# Side-chain changes in a minibinder against MsrA

A tryptophan, accompanied by several tyrosines, marked the chosen site on peptide methionine sulfoxide reductase MsrA, an enzyme that repairs oxidized methionine. The structures and binding effects described here were all inferred by computation, and none was measured.

Target sequence: MKATFGAGCFWHVEDLLSKTKGVKSTRVGYTGGIVSDPTYEQVCTDTTGHAEAVEIEYDPDVVSYEDLLDIFWSNHDPTTKDRQGPDVGRQYRSAIFFHSDSQKESAAKSRDDLGQSGRHSSPIVTEIVQSGKFYPAEEYHQKYLKKKGY

Starting binder, 63 residues: QLSEPEAKRLARVIFKQAEAELARRGLSVPHVSFRTLARVMRQIMRAQGYSEDNIDRVIKAAQ

Predicted starting complex, target first:
């Protein structure tokens, strides 16, 4: 099954998800914008509308979509609109790109539960949108942290 | 103008200096984008007097 998340820079998000039992593969890329086949430099202009995202293939018998959502929520700040820490721009937005109605429903419920939990002092701003065309990023971005030995 | 091997060697040195600078800011390479890492590397290299052409070569070599 596929899942797609934006949570700031895709390097960290990929490294995290690739270490999760039941995740069979990862790739980093650009999605949610209006420019086809963008380069990293184009995305960094903040004019393409793309998020940096990780698309994964996972085994639902080993890890549930809800388990993946818990990992997603626990490992970035979902309260900063169009930013993650030092990285400013729509490319770094918190976003869930759903591949099915079941994923949409689970994502929405988990966002509501998080917003009501008191864990964050600011509103949850994560966008929940239907998955679209996924444009793989340049090869040097793929598994960057693993290749650098982090 | 730096050769490719010189740019790669310098990229390793500047990358280590960028790691240290990120740490002083309370950050680290796993938790910043390449755009942010590259910006810090450029800042370090400008402070050391490198030309923009050589800076571009080093950033490309750091990919």

The binder met the target mainly through the loop after helix 1 and the start of helix 2, where its F34 and L37 lay against that tryptophan, W11. Every change was made in the binder and compared with the baseline, the best design up to that point.

## Trial 1: P30R+F34I

Loop residue P30 rested on target L145 and Y150, while F34 sat among target W11, Y40, Y140 and H141. With both replaced, predicted affinity was far lower. The binder could not be placed reliably, and either the lost aromatic ring or the lost rigidity of proline could have been responsible.

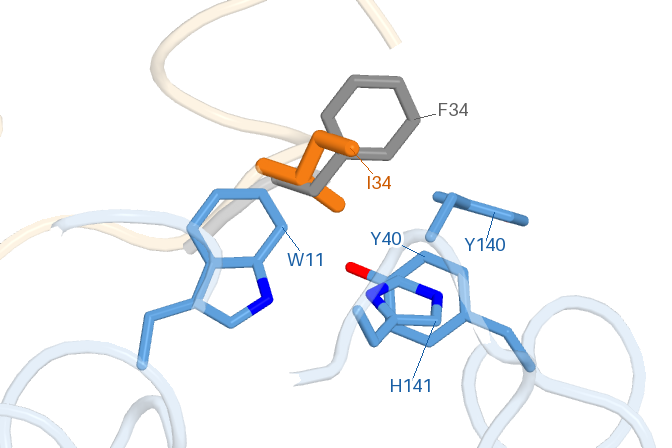
F34I beside target W11, Y40, Y140 and H141, with the old side chain gray, the new one orange and target residues blue. Each close-up shows one of several predicted models, with close polar atoms joined by dashes; the text goes by what most predictions agree on, which may be fewer bonds.

## Trial 2: V32T

V32, in the loop, lay against target P86. The similarly shaped threonine left predicted affinity about unchanged and was not kept. It only grazed target C9, W11, P86 and D87, and binder S33 lost its backbone hydrogen bond to D87, apparently at little cost.

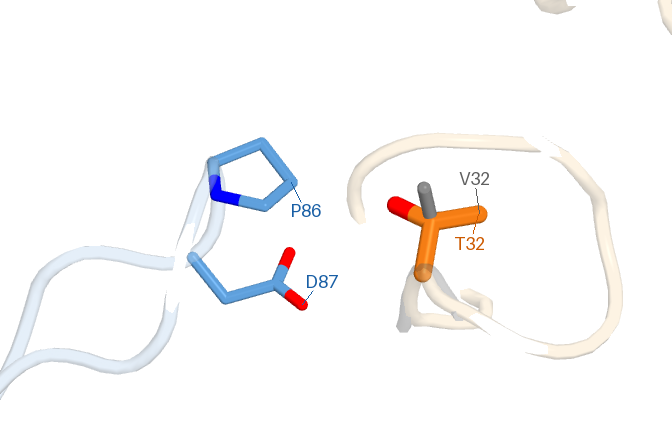
V32T near target P86 and D87.

## Trial 3: F15W+R35Q

F15 in helix 1 brushed target Y144 and Y150. R35 in helix 2 touched target C44 and Y92 and hydrogen-bonded to Q91, the V88 backbone and, through its own backbone, Y40. The pair lowered predicted affinity.

W15 contacted target Y144, K148 and Y150, hydrogen-bonding to the last. Q35 retained target Y40 and C44 and exchanged arginine's side-chain hydrogen bonds for one to Y92. These contacts did not reveal which change was costly.

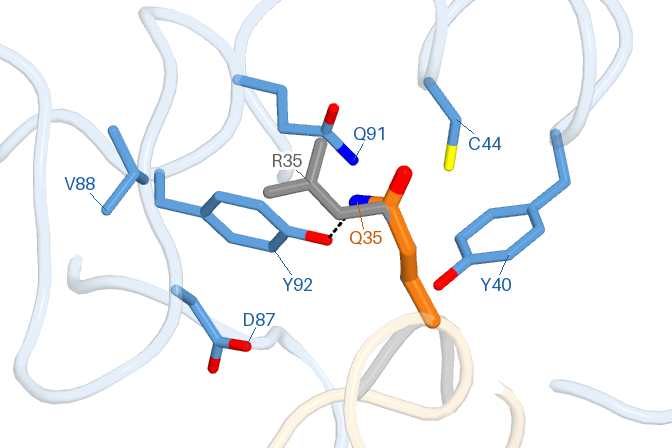
R35Q among target Y40, C44, V88, Q91 and Y92.

## Trial 4: T36M

T36 in helix 2 formed a hydrogen bond with target D87. Predicted affinity was lower with methionine. The longer side chain leaned on target P86, which probably did not make up for losing contact with D87.

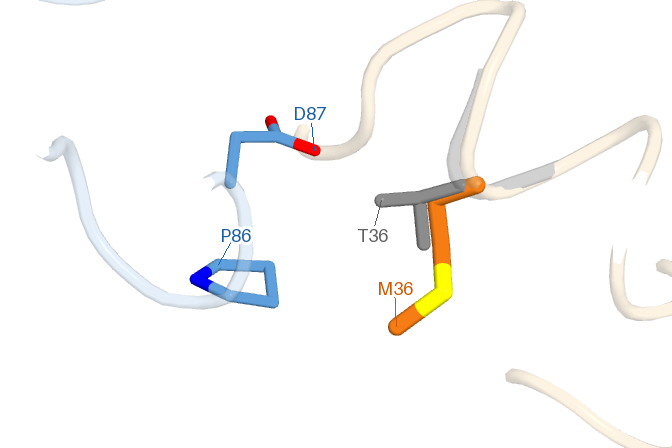
T36M beside target P86 and D87.

## Trial 5: F34H

Histidine replaced the phenyl ring lodged among target W11, Y40, Y140 and H141. Predicted affinity came out far lower, and no dependable binding mode emerged. Histidine is aromatic but smaller and more polar, so this pocket seemed to need a large hydrophobic ring.

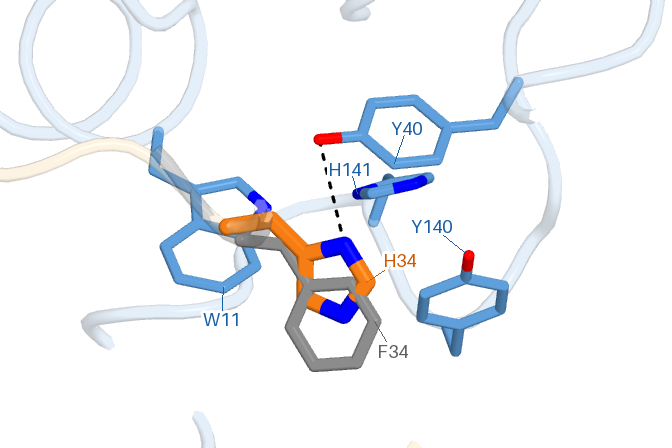
F34H among target W11, Y40, Y140 and H141.

## Trial 6: K16R+F34H

The same pocket change was paired with one at K16, a helix 1 residue without lasting target contact. Again predicted affinity was far lower. The binder's position remained uncertain, and F34H alone was enough to account for the result.

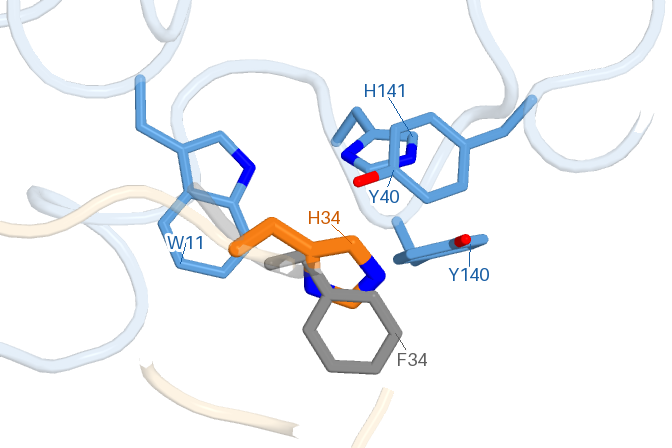
F34H, from the paired change, with target W11, Y40, Y140 and H141.

## Trial 7: V32A+Q63E

V32 touched target P86, and the binder's terminal Q63 lay on target Y140. Shrinking one and making the other acidic gave far lower predicted affinity. The complex was too uncertain to interpret, though reduced loop packing or repulsion from nearby target E41 was plausible.

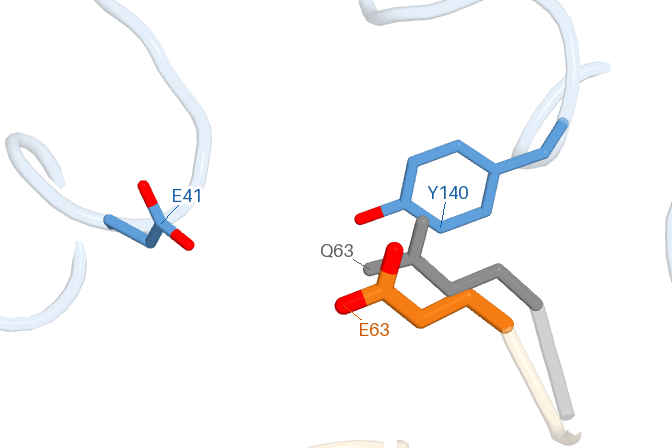
Q63E near target E41 and Y140.

## Trial 8: R35M

Methionine replaced the arginine that hydrogen-bonded to target V88 and Q91. Predicted affinity held about level, and the baseline stayed. M35 lost those bonds but preserved the backbone bond to target Y40 and the packing against C44 and Y92, suggesting that the charged tip added little overall.

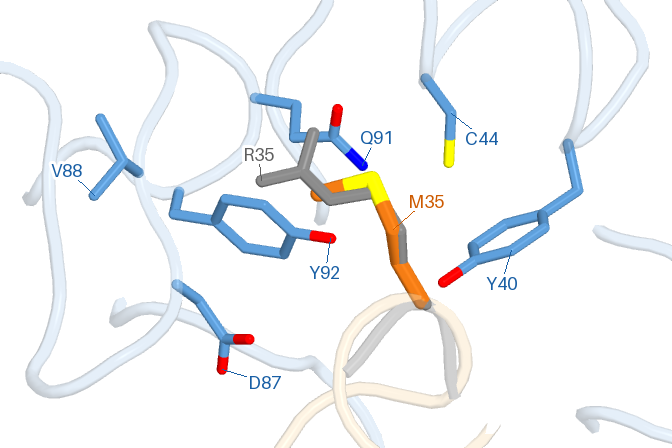
R35M with target Y40, C44, V88, Q91 and Y92.

## Trial 9: L27I+R35Y

L27 in the loop rested on target P86, and R35 ran along target C44 and Y92. This combination had lower predicted affinity. No trustworthy arrangement was found; a rigid ring may have fitted poorly at position 35, but its effect could not be separated from that of L27I.

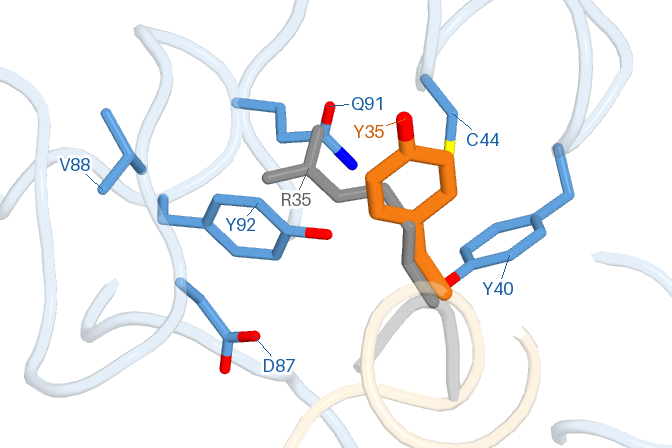
R35Y with target Y40, C44, Q91 and Y92.

## Trial 10: H31L+V32I

These loop neighbors touched target H12 and P86, respectively. Predicted affinity was far lower once both were changed. The model did not settle on a clear interface, so contacts offered no explanation and neither change could be singled out.

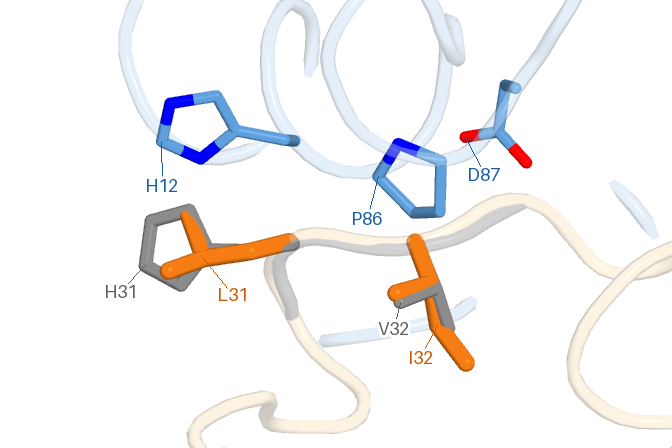
H31L and V32I near target H12, P86 and D87.

## Trial 11: S33K

S33, just before helix 2, nestled against target C9 and Y92 and hydrogen-bonded to D87 and Y92. Lysine drove predicted affinity far lower. The binder had no reliable placement, probably because such a long side chain could neither fit the space nor reproduce serine's short hydrogen bonds.

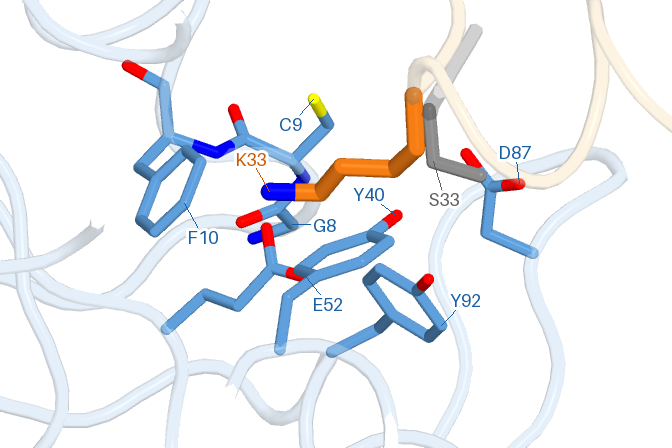
S33K laid onto the baseline's pose, with target residues including C9, E52, D87 and Y92.

## Trial 12: R35Q

Glutamine alone now replaced the arginine that reached target V88 and Q91. Predicted affinity was higher, and this design became the baseline.

Q35 kept the backbone bond to target Y40 and the contact with C44, while hydrogen-bonding to Y92. A neutral amide may have supplied a polar partner without the cost of partly burying a charge. The result also implicated F15W in the loss in trial 3, despite its added contacts.

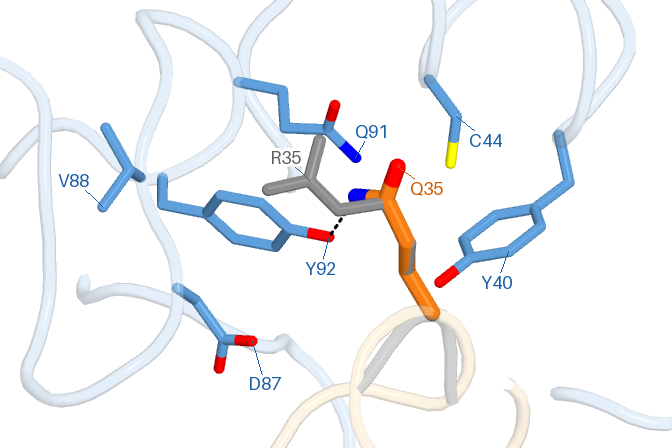
R35Q alone, with target Y40, C44, V88, Q91 and Y92.

## Trial 13: Q35R+Q63R

Arginine replaced both Q35, bonded to target Y92, and Q63, resting on target Y140. The result was far lower predicted affinity.

R35 recovered its earlier contacts. R63 stayed on target Y140 and added a salt bridge to E41, but binder F34 lost its packing against Y140. Undoing R35Q probably explained part of the decline, and disturbance of the aromatic pocket may have added to it.

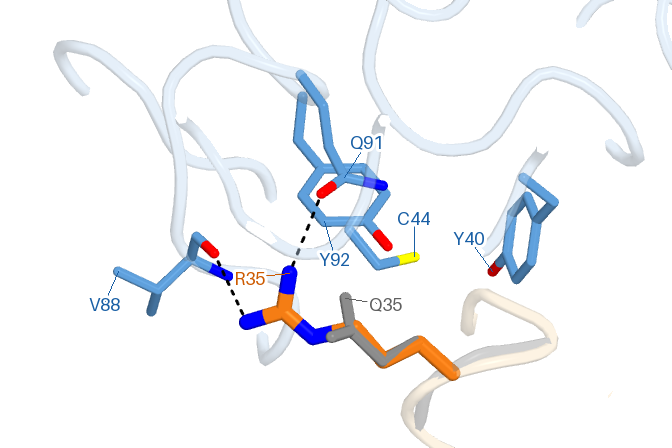
Q35R with target Y40, C44, V88, Q91 and Y92.

## Trial 14: T36I+A62E

T36 hydrogen-bonded to target D87, while A62 in helix 3 bonded to target K148 through its backbone. Together the changes gave higher predicted affinity, and both were carried forward.

I36 lay against target P86 and D87, whereas methionine had packed only against P86. E62 formed a salt bridge with target K148 and a hydrogen bond with Y144. Binder F15 shifted from target Y150 to K148, and binder Q35 gained packing against target Y40. The charge pair, the branched side chain or both could have supplied the gain.

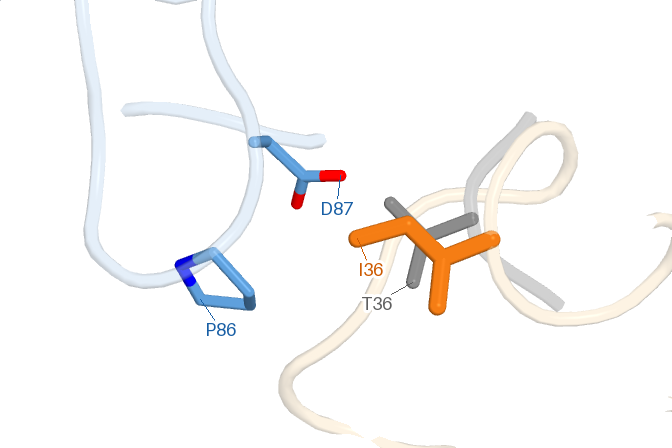
T36I beside target P86 and D87.

## Trial 15: V32T+Q63R

In this baseline V32 only skimmed target C9, W11, P86 and D87, and Q63 still lay on target Y140. Predicted affinity was lower for the pair. Both new residues kept those contacts, but binder S33 lost its backbone bond to target D87 and its hydrogen bond to Y92. That loosening was a possible cause, although V32T alone had been neutral in the starting design.

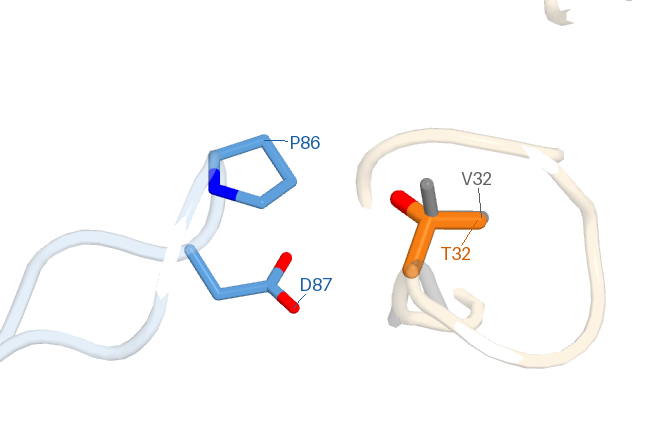
V32T, from the paired change, near target P86 and D87.

## Trial 16: Q43E+I44V

Neither Q43 nor I44, both in helix 2, had a persistent contact with the target. Replacing them made predicted affinity higher, and both changes entered the baseline. E43 and V44 made no steady contact either, so the interface did not explain the gain. An effect on the binder's own packing or charge was possible.

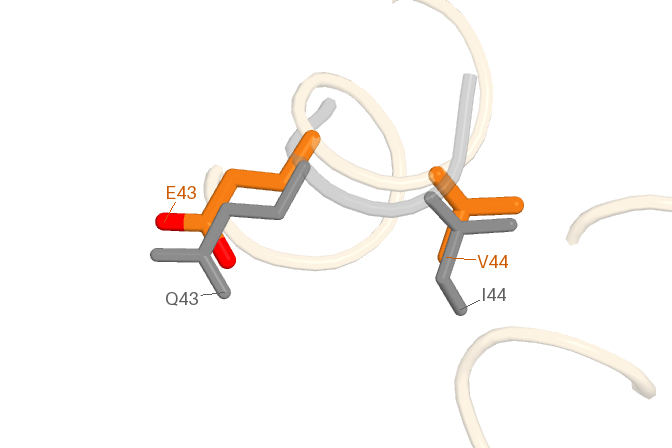
Q43E and I44V, with no target residue close enough to be drawn.

## Trial 17: V32Q+F34M

V32 lightly touched target C9, W11, P86 and D87, and F34 filled the aromatic pocket. Far lower predicted affinity followed the two changes.

Q32 and M34 kept the same neighbors, but binder L27 lost target P86 and binder S33 lost its hydrogen bond to target Y92. Flexible methionine may have been a poor substitute for a flat ring, though glutamine could also have unsettled the loop.

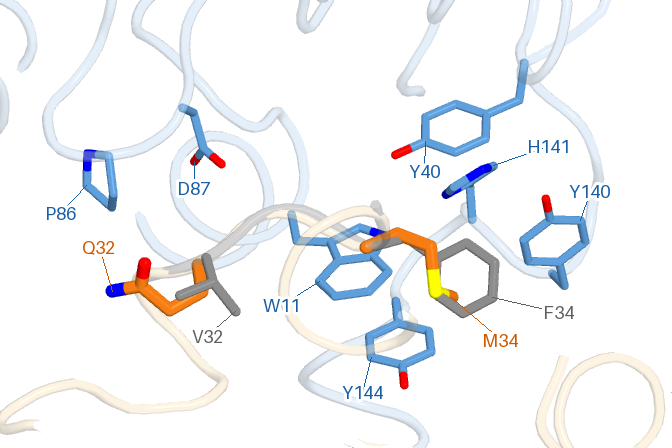
V32Q and F34M with target W11, Y40, P86, D87, Y140 and H141.

## Trial 18: V32F+Q63L

Phenylalanine replaced the valine grazing target P86 and D87, and leucine replaced the glutamine on target Y140. Predicted affinity ended far lower. No clear binding mode was obtained, leaving crowding in the loop and loss of the terminal amide as possible causes.

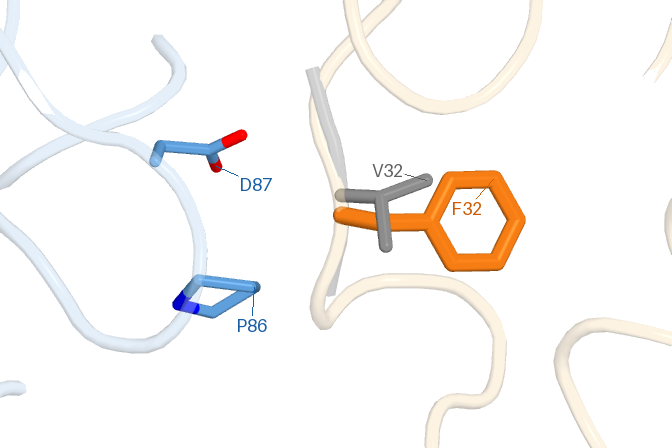
V32F near target P86 and D87.

## R35Q+T36I+Q43E+I44V+A62E

The best design was the one from trial 16, which also carried the changes from trials 12 and 14. Its predicted affinity was far higher than that of the starting design, and its interface was modelled with confidence.

Final binder: QLSEPEAKRLARVIFKQAEAELARRGLSVPHVSFQILARVMREVMRAQGYSEDNIDRVIKAEQ

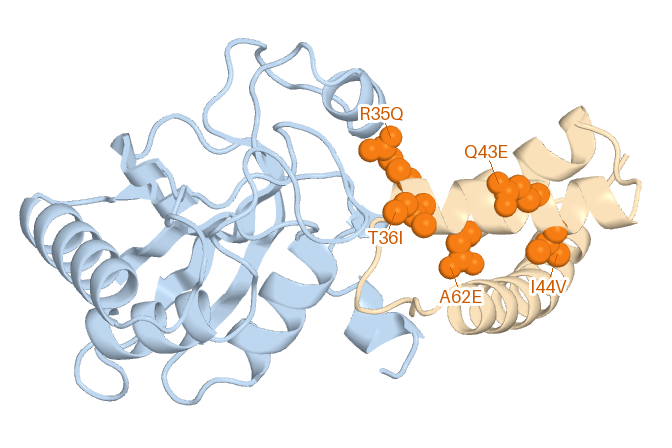
The final complex, with the target pale blue, the binder pale orange and the side chains that differ from the start as orange spheres.

## What this target wanted from a binder

The predictions favored a core of two adjacent binder residues: a small serine at 33, hydrogen-bonded to target D87 and Y92, and phenylalanine at 34, enclosed by target W11, Y40, Y140 and H141. At 35 they preferred neutral glutamine, bonded to target Y92, with arginine and methionine about equal behind it.

Isoleucine at 36, against target P86 and D87, and glutamate at 62, facing target Y144 and K148, were favored as a pair. So were binder E43 and V44, away from the interface. Around the core, binder E19, V29 and P30 met target Y150, while binder L27, H31 and L37 covered target P86, H12 and W11, respectively.

The predictions argued against lysine at 33, histidine at 34, methionine at 36 and, alongside Q35, tryptophan at 15. Every design that replaced F34 or Q63 had lower predicted affinity, although Q63 was never changed alone, and no design replacing V32 improved on its baseline. Extra contacts at the rim did not guarantee a gain, and the favored designs all kept the contacts of S33 and F34 intact.